# Dressing a Nanobody for an Acidic Helix: A Design Walkthrough

## The starting design

Our target is a DUF3848 domain-containing protein from Fusobacterium, and the binder is a nanobody. Let me put both sequences up.

Target: MSKRKKNLEKVIQQCQKTLDRIDEELTKPEPKLTPYDIEMGNFDEVPRLILKEAKKQIKIMMQVLDKNEYMPDYIYPLIDSYLIDTELCDLLFETESIYKKYT

Starting nanobody: EVQLVESGGGLVQPGGSLRLSCAASDYTGTLGLMGWYRQAPGKGREFVAAITRRGIAIYADSVKGRFTISRDNSKNTVYLQMNSLRAEDTAVYYCAAKPSKGRRRRYWGQGTQVTVSS

Backbone model:
């Protein structure tokens, strides 16, 4: 198997792993937060809206497999405002990095 | 309340290197994302690099391949190794850190000046 083909398979596997983990997270009950919790950022999970957008983008990444044709931007809300120290958040960052490195 | 103290800024020629450090003091909790932002005169604050508690690094496209972020969790310290510096890297560099839980508000350092000039 060529090096390029192995690299693209790494990207596909990483994307699929992340999609599966997002789907798993989305099956959980959404946490009940008070208005104060939301205002103060007292929550321990990536917002569901951000997960749904990331899922959409990761599906496009798997279809295109070329960063010059499609560049995702789902990480920026995580960096700027909604960063939660979770393994799911790490996975989201890693998936974007692997896509950019190997496509 | 945590205090972030940056060090390592200075004046350097194009192509040169600098290493920034930022230590968190008076913090007994766990810091999550730590990282660096920069602000050039007359411009807004710009993301440079960040690293998660578990070691996943994220870089702005403009610095990828030239800058390396790392952290030492036992010291609550983040480092930015800056290589192949360019004039456009001239800015005040700010350390930022978030607690690992629930808070949206980041702690910010005072900033350290990096000047790249021939």

Every structure and every verdict on binding here is a computed prediction, not a measurement, and whether any of these designs really binds is unknown. Nanobody residues are numbered straight along the chain.

In the starting model, CDR2 lies along a target helix carrying D90, F93 and E94. The binder's R54 forms salt bridges with the target's D85 and D90, R53 forms another with D85, and T52 hydrogen-bonds to D90. Binder residues I56 and I58 rest against F93. CDR3, rich in arginine, reaches the loops around the target's F43 and Y82, and L33 in CDR1 and K98 in CDR3 both touch L83.

This design is our first reference. A variant replaces it only if it is predicted to bind better; otherwise the reference stays.

## R to Y at position 104

Once the variant with R to Y at position 104 is adopted, the binder is predicted to bind the target more loosely. In the reference, R104 in CDR3 lies against the target's F43 and Y82. With Y104, the model doesn't settle on a pose we can trust. Tyrosine is aromatic but has no positive charge, and that loss may matter here.

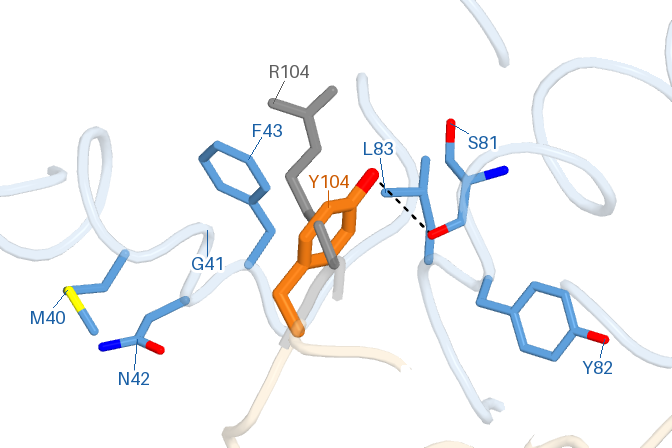
R to Y at position 104, old side chain gray and new one orange, near target residues F43 and Y82 in blue. Only one of the repeated predictions is pictured each time, with dashes for its possible hydrogen bonds; the text counts only contacts that most of the models share.

## G to L at position 102, R to T at position 103

These two CDR3 mutations, placed in the reference, unfavorably shift predicted binding. G102's backbone hydrogen-bonds to the target's D44, while R103 only grazes M40 and G41. The variant gives no reliable pose. Leucine adds bulk and threonine removes a charge, so either could be responsible.

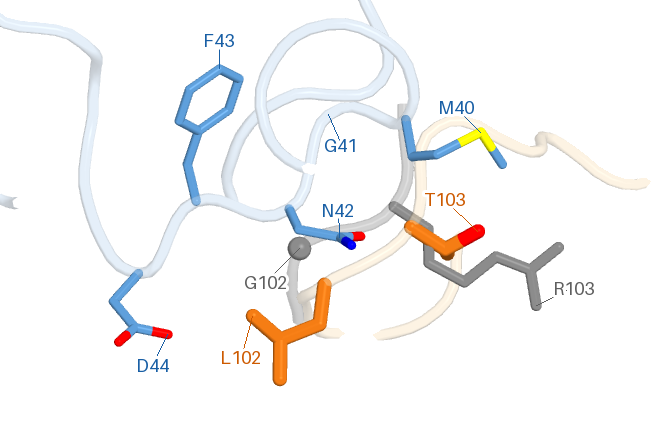
G to L at position 102 and R to T at position 103, near target residues M40, G41 and D44.

## R to S at position 53, G to R at position 102

If I had to sum up this pair in a word, it'd be neutral, as far as the model can tell. In CDR2, S53 swaps a salt bridge with the target's D85 for hydrogen bonds to the same residue, from both backbone and side chain. In CDR3, R102 loses the backbone bond to D44. Binder residues L33 and Y37 gain hydrogen bonds, while I56 loses F93 and S100 loses D85. My inference is that gains and losses roughly cancel.

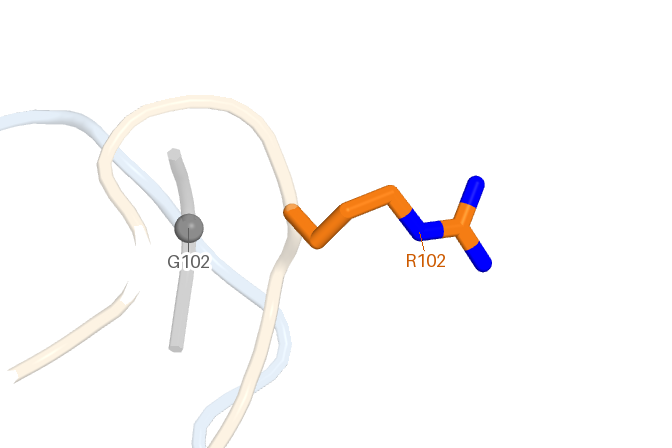
G to R at position 102, with the old binder laid onto the new pose; no target residue is close enough to be drawn.

## T to N at position 52, R to S at position 53

For this CDR2 pair, the model expects binding to fall. T52 hydrogen-bonds to the target's D90 and also touches F93; R53 holds D85. The variant's pose is too uncertain to read. Asparagine is polar but lacks threonine's methyl group, which may suit F93 less well.

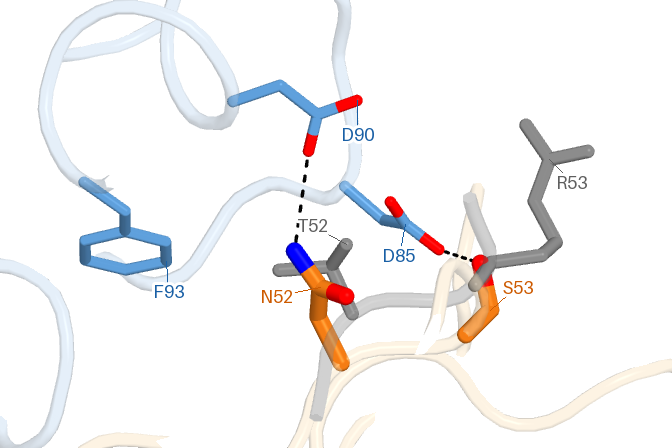
T to N at position 52 and R to S at position 53, near target residues D85, D90 and F93.

## T to M at position 52, R to N at position 104

T to M in CDR2 and R to N in CDR3, compared with the reference, produce looser predicted binding. Again there is no dependable pose. Methionine can touch F93 but has no hydroxyl for D90, and asparagine has no charge. Both are plausible costs, and this variant can't separate them.

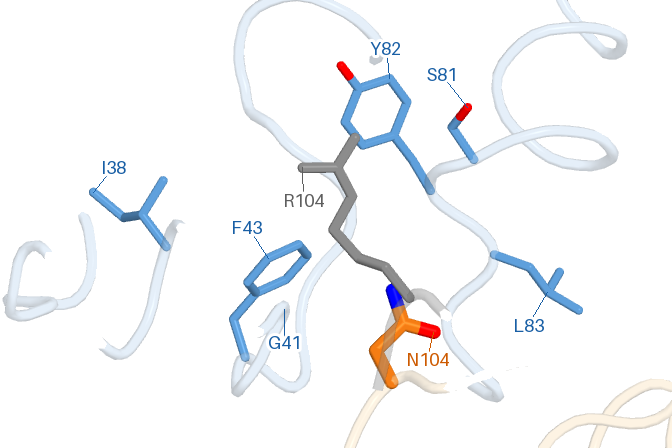
R to N at position 104, the variant laid onto the earlier design's pose, near target residues F43, Y82 and L83.

## T to N at position 52, G to R at position 55

Once this CDR2 pair is adopted, the binder is predicted to bind more loosely. T52 has its contacts with the target's D90 and F93, whereas G55 has no steady contact to lose. The model offers no firm pose, so whether N52, R55 or both are at fault stays open. The extra arginine, at least, brings no predicted benefit despite the acidic surroundings.

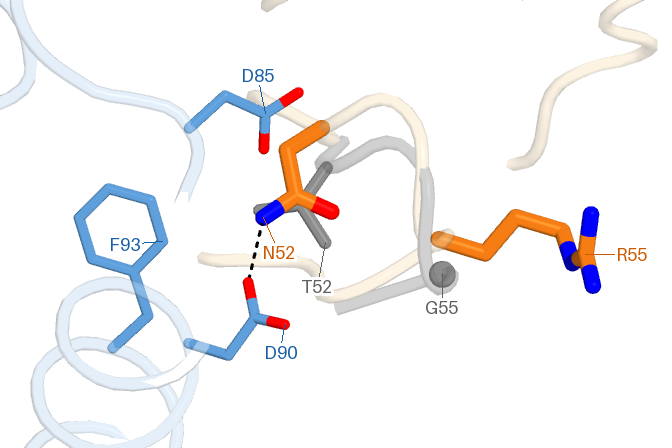
T to N at position 52 and G to R at position 55, near target residues D85, D90 and F93.

## G to R at position 32, R to Y at position 104

G to R in CDR1 and R to Y in CDR3, placed in the reference, unfavorably shift predicted binding. G32 just brushes the target's D85, and R104 sits by F43 and Y82. The new pose can't be trusted. Y104 is predicted to be harmful on its own, so R32, whatever its charge might offer D85, doesn't visibly rescue it.

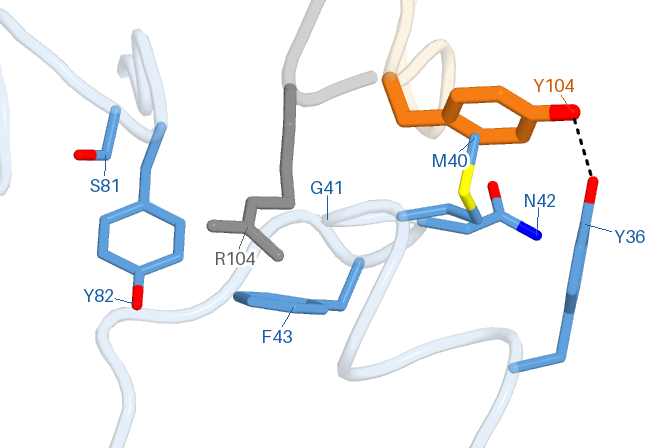
R to Y at position 104, near target residues M40, F43 and Y82.

## K to S at position 98, R to K at position 106

If I had to sum up this CDR3 pair in a word, it'd be better, by prediction, and it becomes the new reference. The listed contacts don't explain why. S98 gives up K98's contact with the target's L83, and K106 only skims I79 and D80, where R106 had hydrogen-bonded to their backbones. K106 does keep the positive charge near D80.

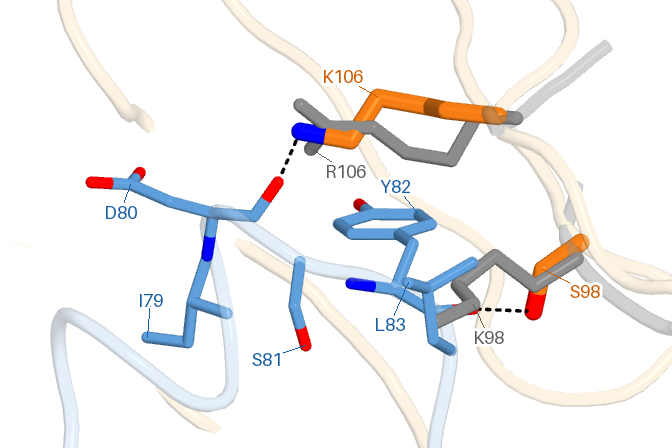
K to S at position 98 and R to K at position 106, near target residues I79, D80 and L83.

## I to R at position 58, K to I at position 106

For I to R in CDR2 with K to I in CDR3, the model expects binding to fall a long way. I58 rests against the target's F93, and K106 sits lightly by I79 and D80. No credible pose emerges. One mutation puts charge beside an aromatic ring, the other removes charge near an acid; either may hurt.

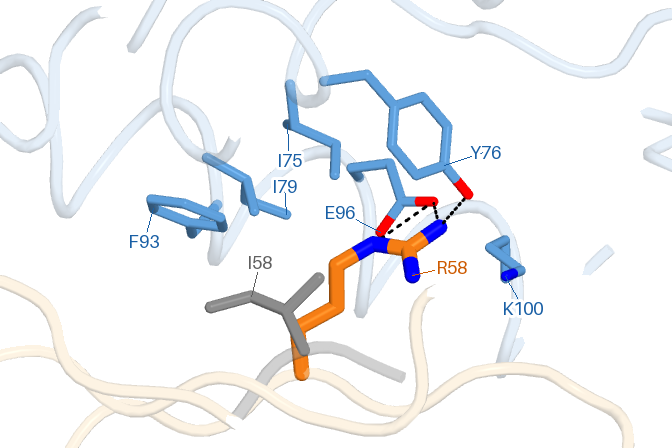
I to R at position 58, near target residues F93, E96 and K100.

## S to G at position 98, R to K at position 104

This CDR3 pair, compared with the reference, produces equivalent predicted binding. G98 lightly meets the target's L83, and K104 stays near M40 and G41. Elsewhere, the binder's R54 gains contact with D85 and E87 while I56 loses F93. K104 keeps the positive charge, which may be why this change at position 104 is tolerated.

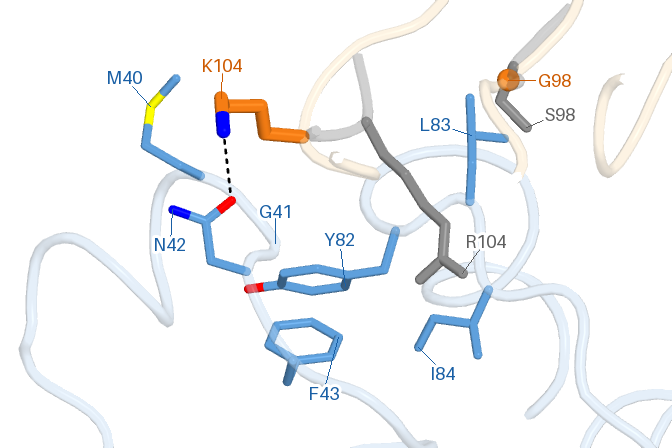
S to G at position 98 and R to K at position 104, near target residues M40, G41 and L83.

## R to K at position 53, R to I at position 104

Once R to K in CDR2 and R to I in CDR3 are adopted, the binder is predicted to bind far more loosely. R53 has its salt bridge with the target's D85, and R104 lies near M40. The variant's pose is unreliable. K53 retains charge while I104 loses it, so position 104 is a reasonable suspect, though not an isolated one.

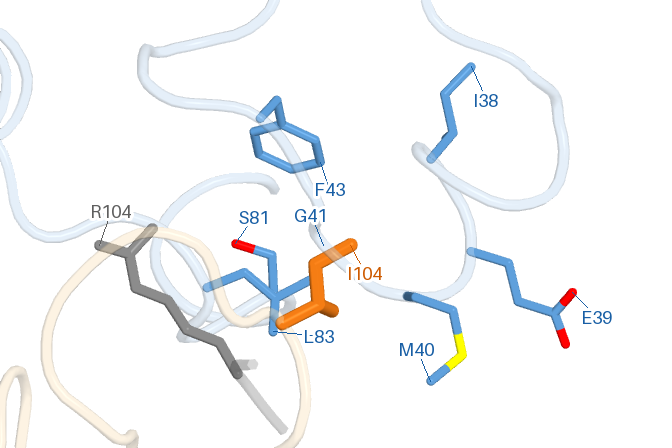
R to I at position 104, the variant laid onto the earlier design's pose, near target residues M40, G41 and F43.

## L to G at position 33, R to S at position 53

L to G in CDR1 with R to S in CDR2, placed in the reference, favorably shifts predicted binding, and the pair is carried forward. G33 makes only light contact with the target, near L83 and D85. S53 hydrogen-bonds to D85 through both backbone and side chain. In CDR3, S98 now hydrogen-bonds to L83's backbone, and R104 pairs backbone to backbone with G41. Smaller side chains may let the loops sit closer, but the two mutations aren't separated.

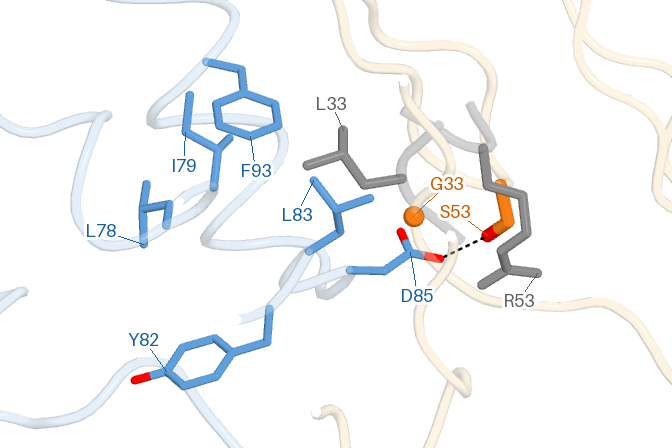
L to G at position 33 and R to S at position 53, near target residues L83, D85 and F93.

## S to T at position 98, R to Y at position 104

If I had to sum up this CDR3 pair in a word, it'd be worse, and by a wide margin in the model. S98 hydrogen-bonds to the target's L83 backbone; R104 bonds to the backbones of M40, G41 and F43. The new pose is not dependable. Y104 again lacks arginine's charge, while T98 adds bulk in a snug spot.

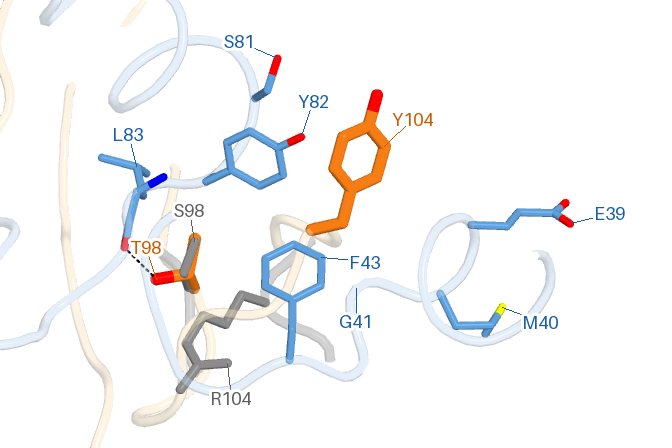
S to T at position 98 and R to Y at position 104, near target residues M40, G41, F43 and L83.

## R to H at position 54, A to Y at position 96

For R to H in CDR2 with A to Y in CDR3, the model expects binding to fall steeply. R54 bridges the target's D85 and D90, and A96 lightly touches L83. No trustworthy pose results. Histidine is shorter and usually neutral, a poor stand-in between two acids, though bulky Y96 may share the blame.

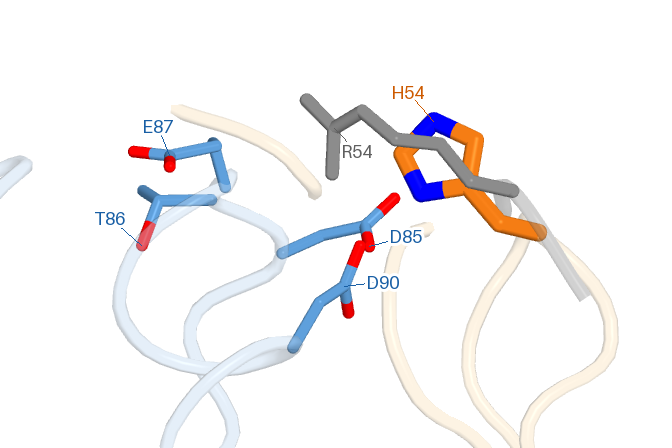
R to H at position 54, near target residues D85, T86, E87 and D90.

## I to A at position 58

I to A in CDR2, compared with the reference, produces far tighter predicted binding, so A58 joins the reference. Nothing else changes, so the credit is its own. Both side chains rest against the target's F93, so the contacts alone don't explain the size of the gain. Perhaps the smaller residue relieves crowding.

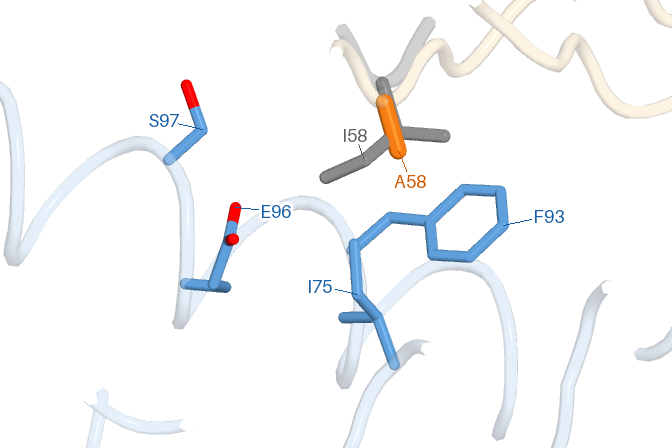
I to A at position 58, near target residues I75, F93, E96 and S97.

## S to L at position 98, K to N at position 106

Once this CDR3 pair is adopted, the binder is predicted to bind much more loosely. S98 hydrogen-bonds to the target's L83 backbone, and K106 now bonds to the backbones of I79, D80 and S81. The variant yields no solid pose. Leucine can't make the serine's hydrogen bond, and asparagine drops the lysine's charge and reach.

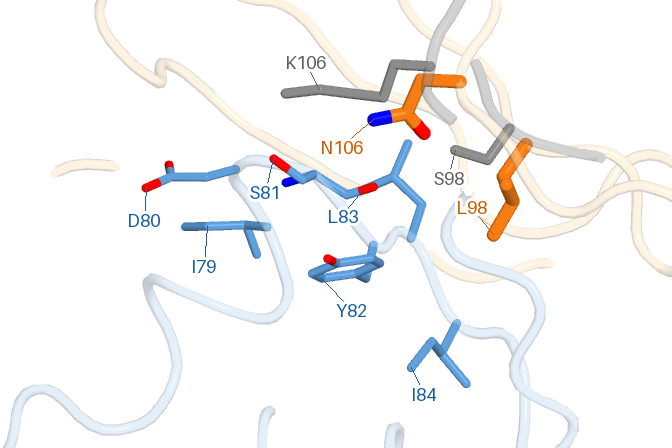
S to L at position 98 and K to N at position 106, near target residues I79, D80, S81 and L83.

## S to R at position 53

S to R in CDR2, placed in the reference, unfavorably shifts predicted binding, and strongly. This one stands alone. R53 regains a salt bridge with the target's D85 but gives up serine's hydrogen bonds. Its neighbor R54 loses T86, and R103 loses M40. The large side chain may be disturbing its neighbors.

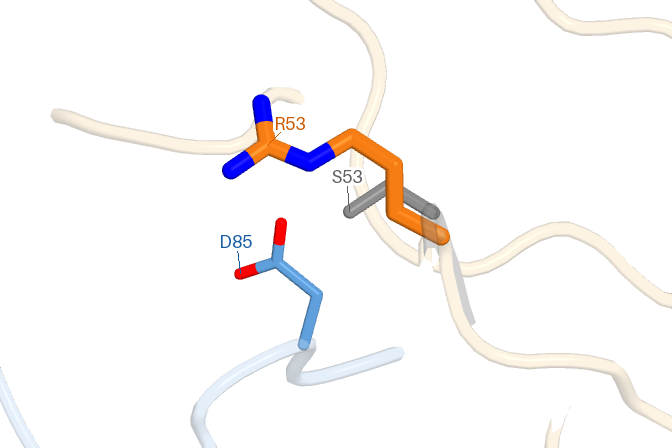
S to R at position 53, near target residue D85.

## S to I at position 98, R to T at position 105

If I had to sum up this CDR3 pair in a word, it'd be worse, again by a large predicted margin. I98 still touches the target's L83 but loses the hydrogen bond to its backbone. T105 just reaches M40, without R105's bond to E39's backbone or its contact with Y82. Losing polar and charged groups together fits the fall.

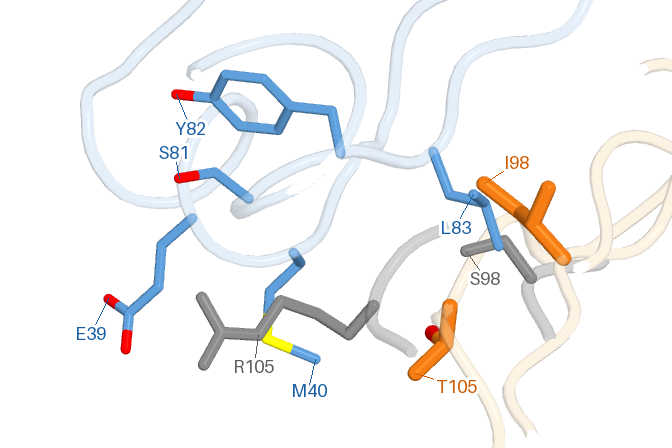
S to I at position 98 and R to T at position 105, near target residues E39, M40, Y82 and L83.

## S to R at position 53, A to V at position 58

For this CDR2 pair, the model expects binding to fall. R53 has a salt bridge with the target's D85, but R54 loses its own bridge there, along with its contact with T86. V58 still rests on F93. R53 is predicted to be harmful alone, so V58 can't be judged separately.

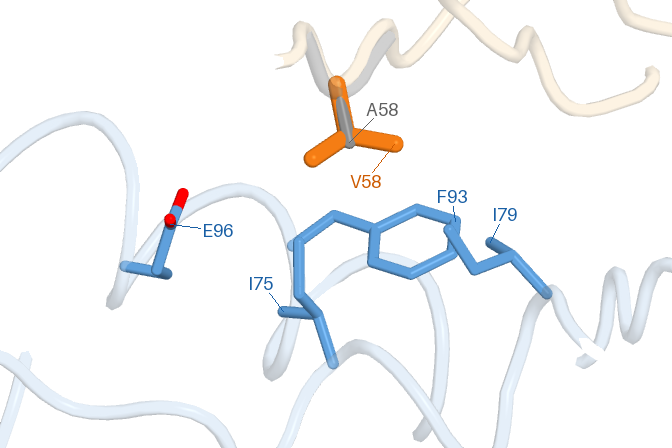
A to V at position 58, near target residues I75, I79, F93 and E96.

## The final design

The best design is therefore the reference with A58, predicted to bind far better than the start. It carries G33, S53, A58, S98 and K106.

Final nanobody: EVQLVESGGGLVQPGGSLRLSCAASDYTGTLGGMGWYRQAPGKGREFVAAITSRGIAAYADSVKGRFTISRDNSKNTVYLQMNSLRAEDTAVYYCAASPSKGRRRKYWGQGTQVTVSS

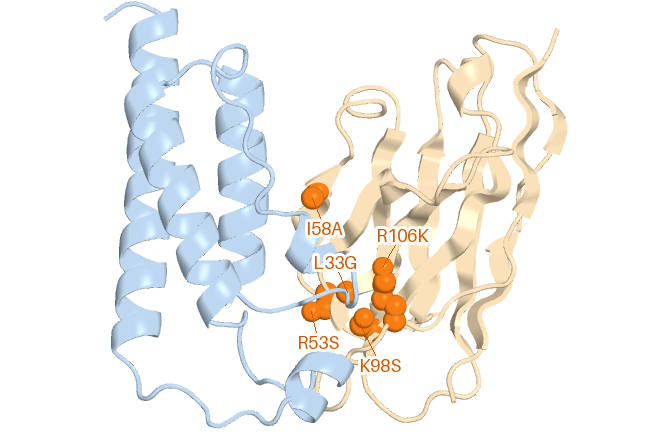
The whole final complex, target pale blue and binder pale orange, with side chains that differ from the start as orange spheres.

## What this target wants from a binder

The predictions favor a CDR2 that meets acids and an aromatic ring with different side chains. Keep arginine at 54 for the target's D85 and D90. Keep threonine at 52, whose hydroxyl and methyl suit D90 and F93; every replacement there is predicted to be worse, though always alongside another mutation. At 53, small, polar serine is clearly favored over arginine in the later reference, but not visibly in the starting one. At 58, favor alanine against F93 and avoid arginine; valine remains unresolved.

In CDR3, the predictions favor a positive charge at 104, where lysine is tolerated alongside G98 but uncharged residues accompany every loss. Lysine at 106 reaches the backbones around D80, and arginine at 105 those around M40. At 98, small residues do best: serine bonds to L83's backbone, glycine appears tolerable, and bulkier choices all fall in company. Above all, avoid trading charge for grease in CDR3, and don't assume that one more arginine near an acid must help.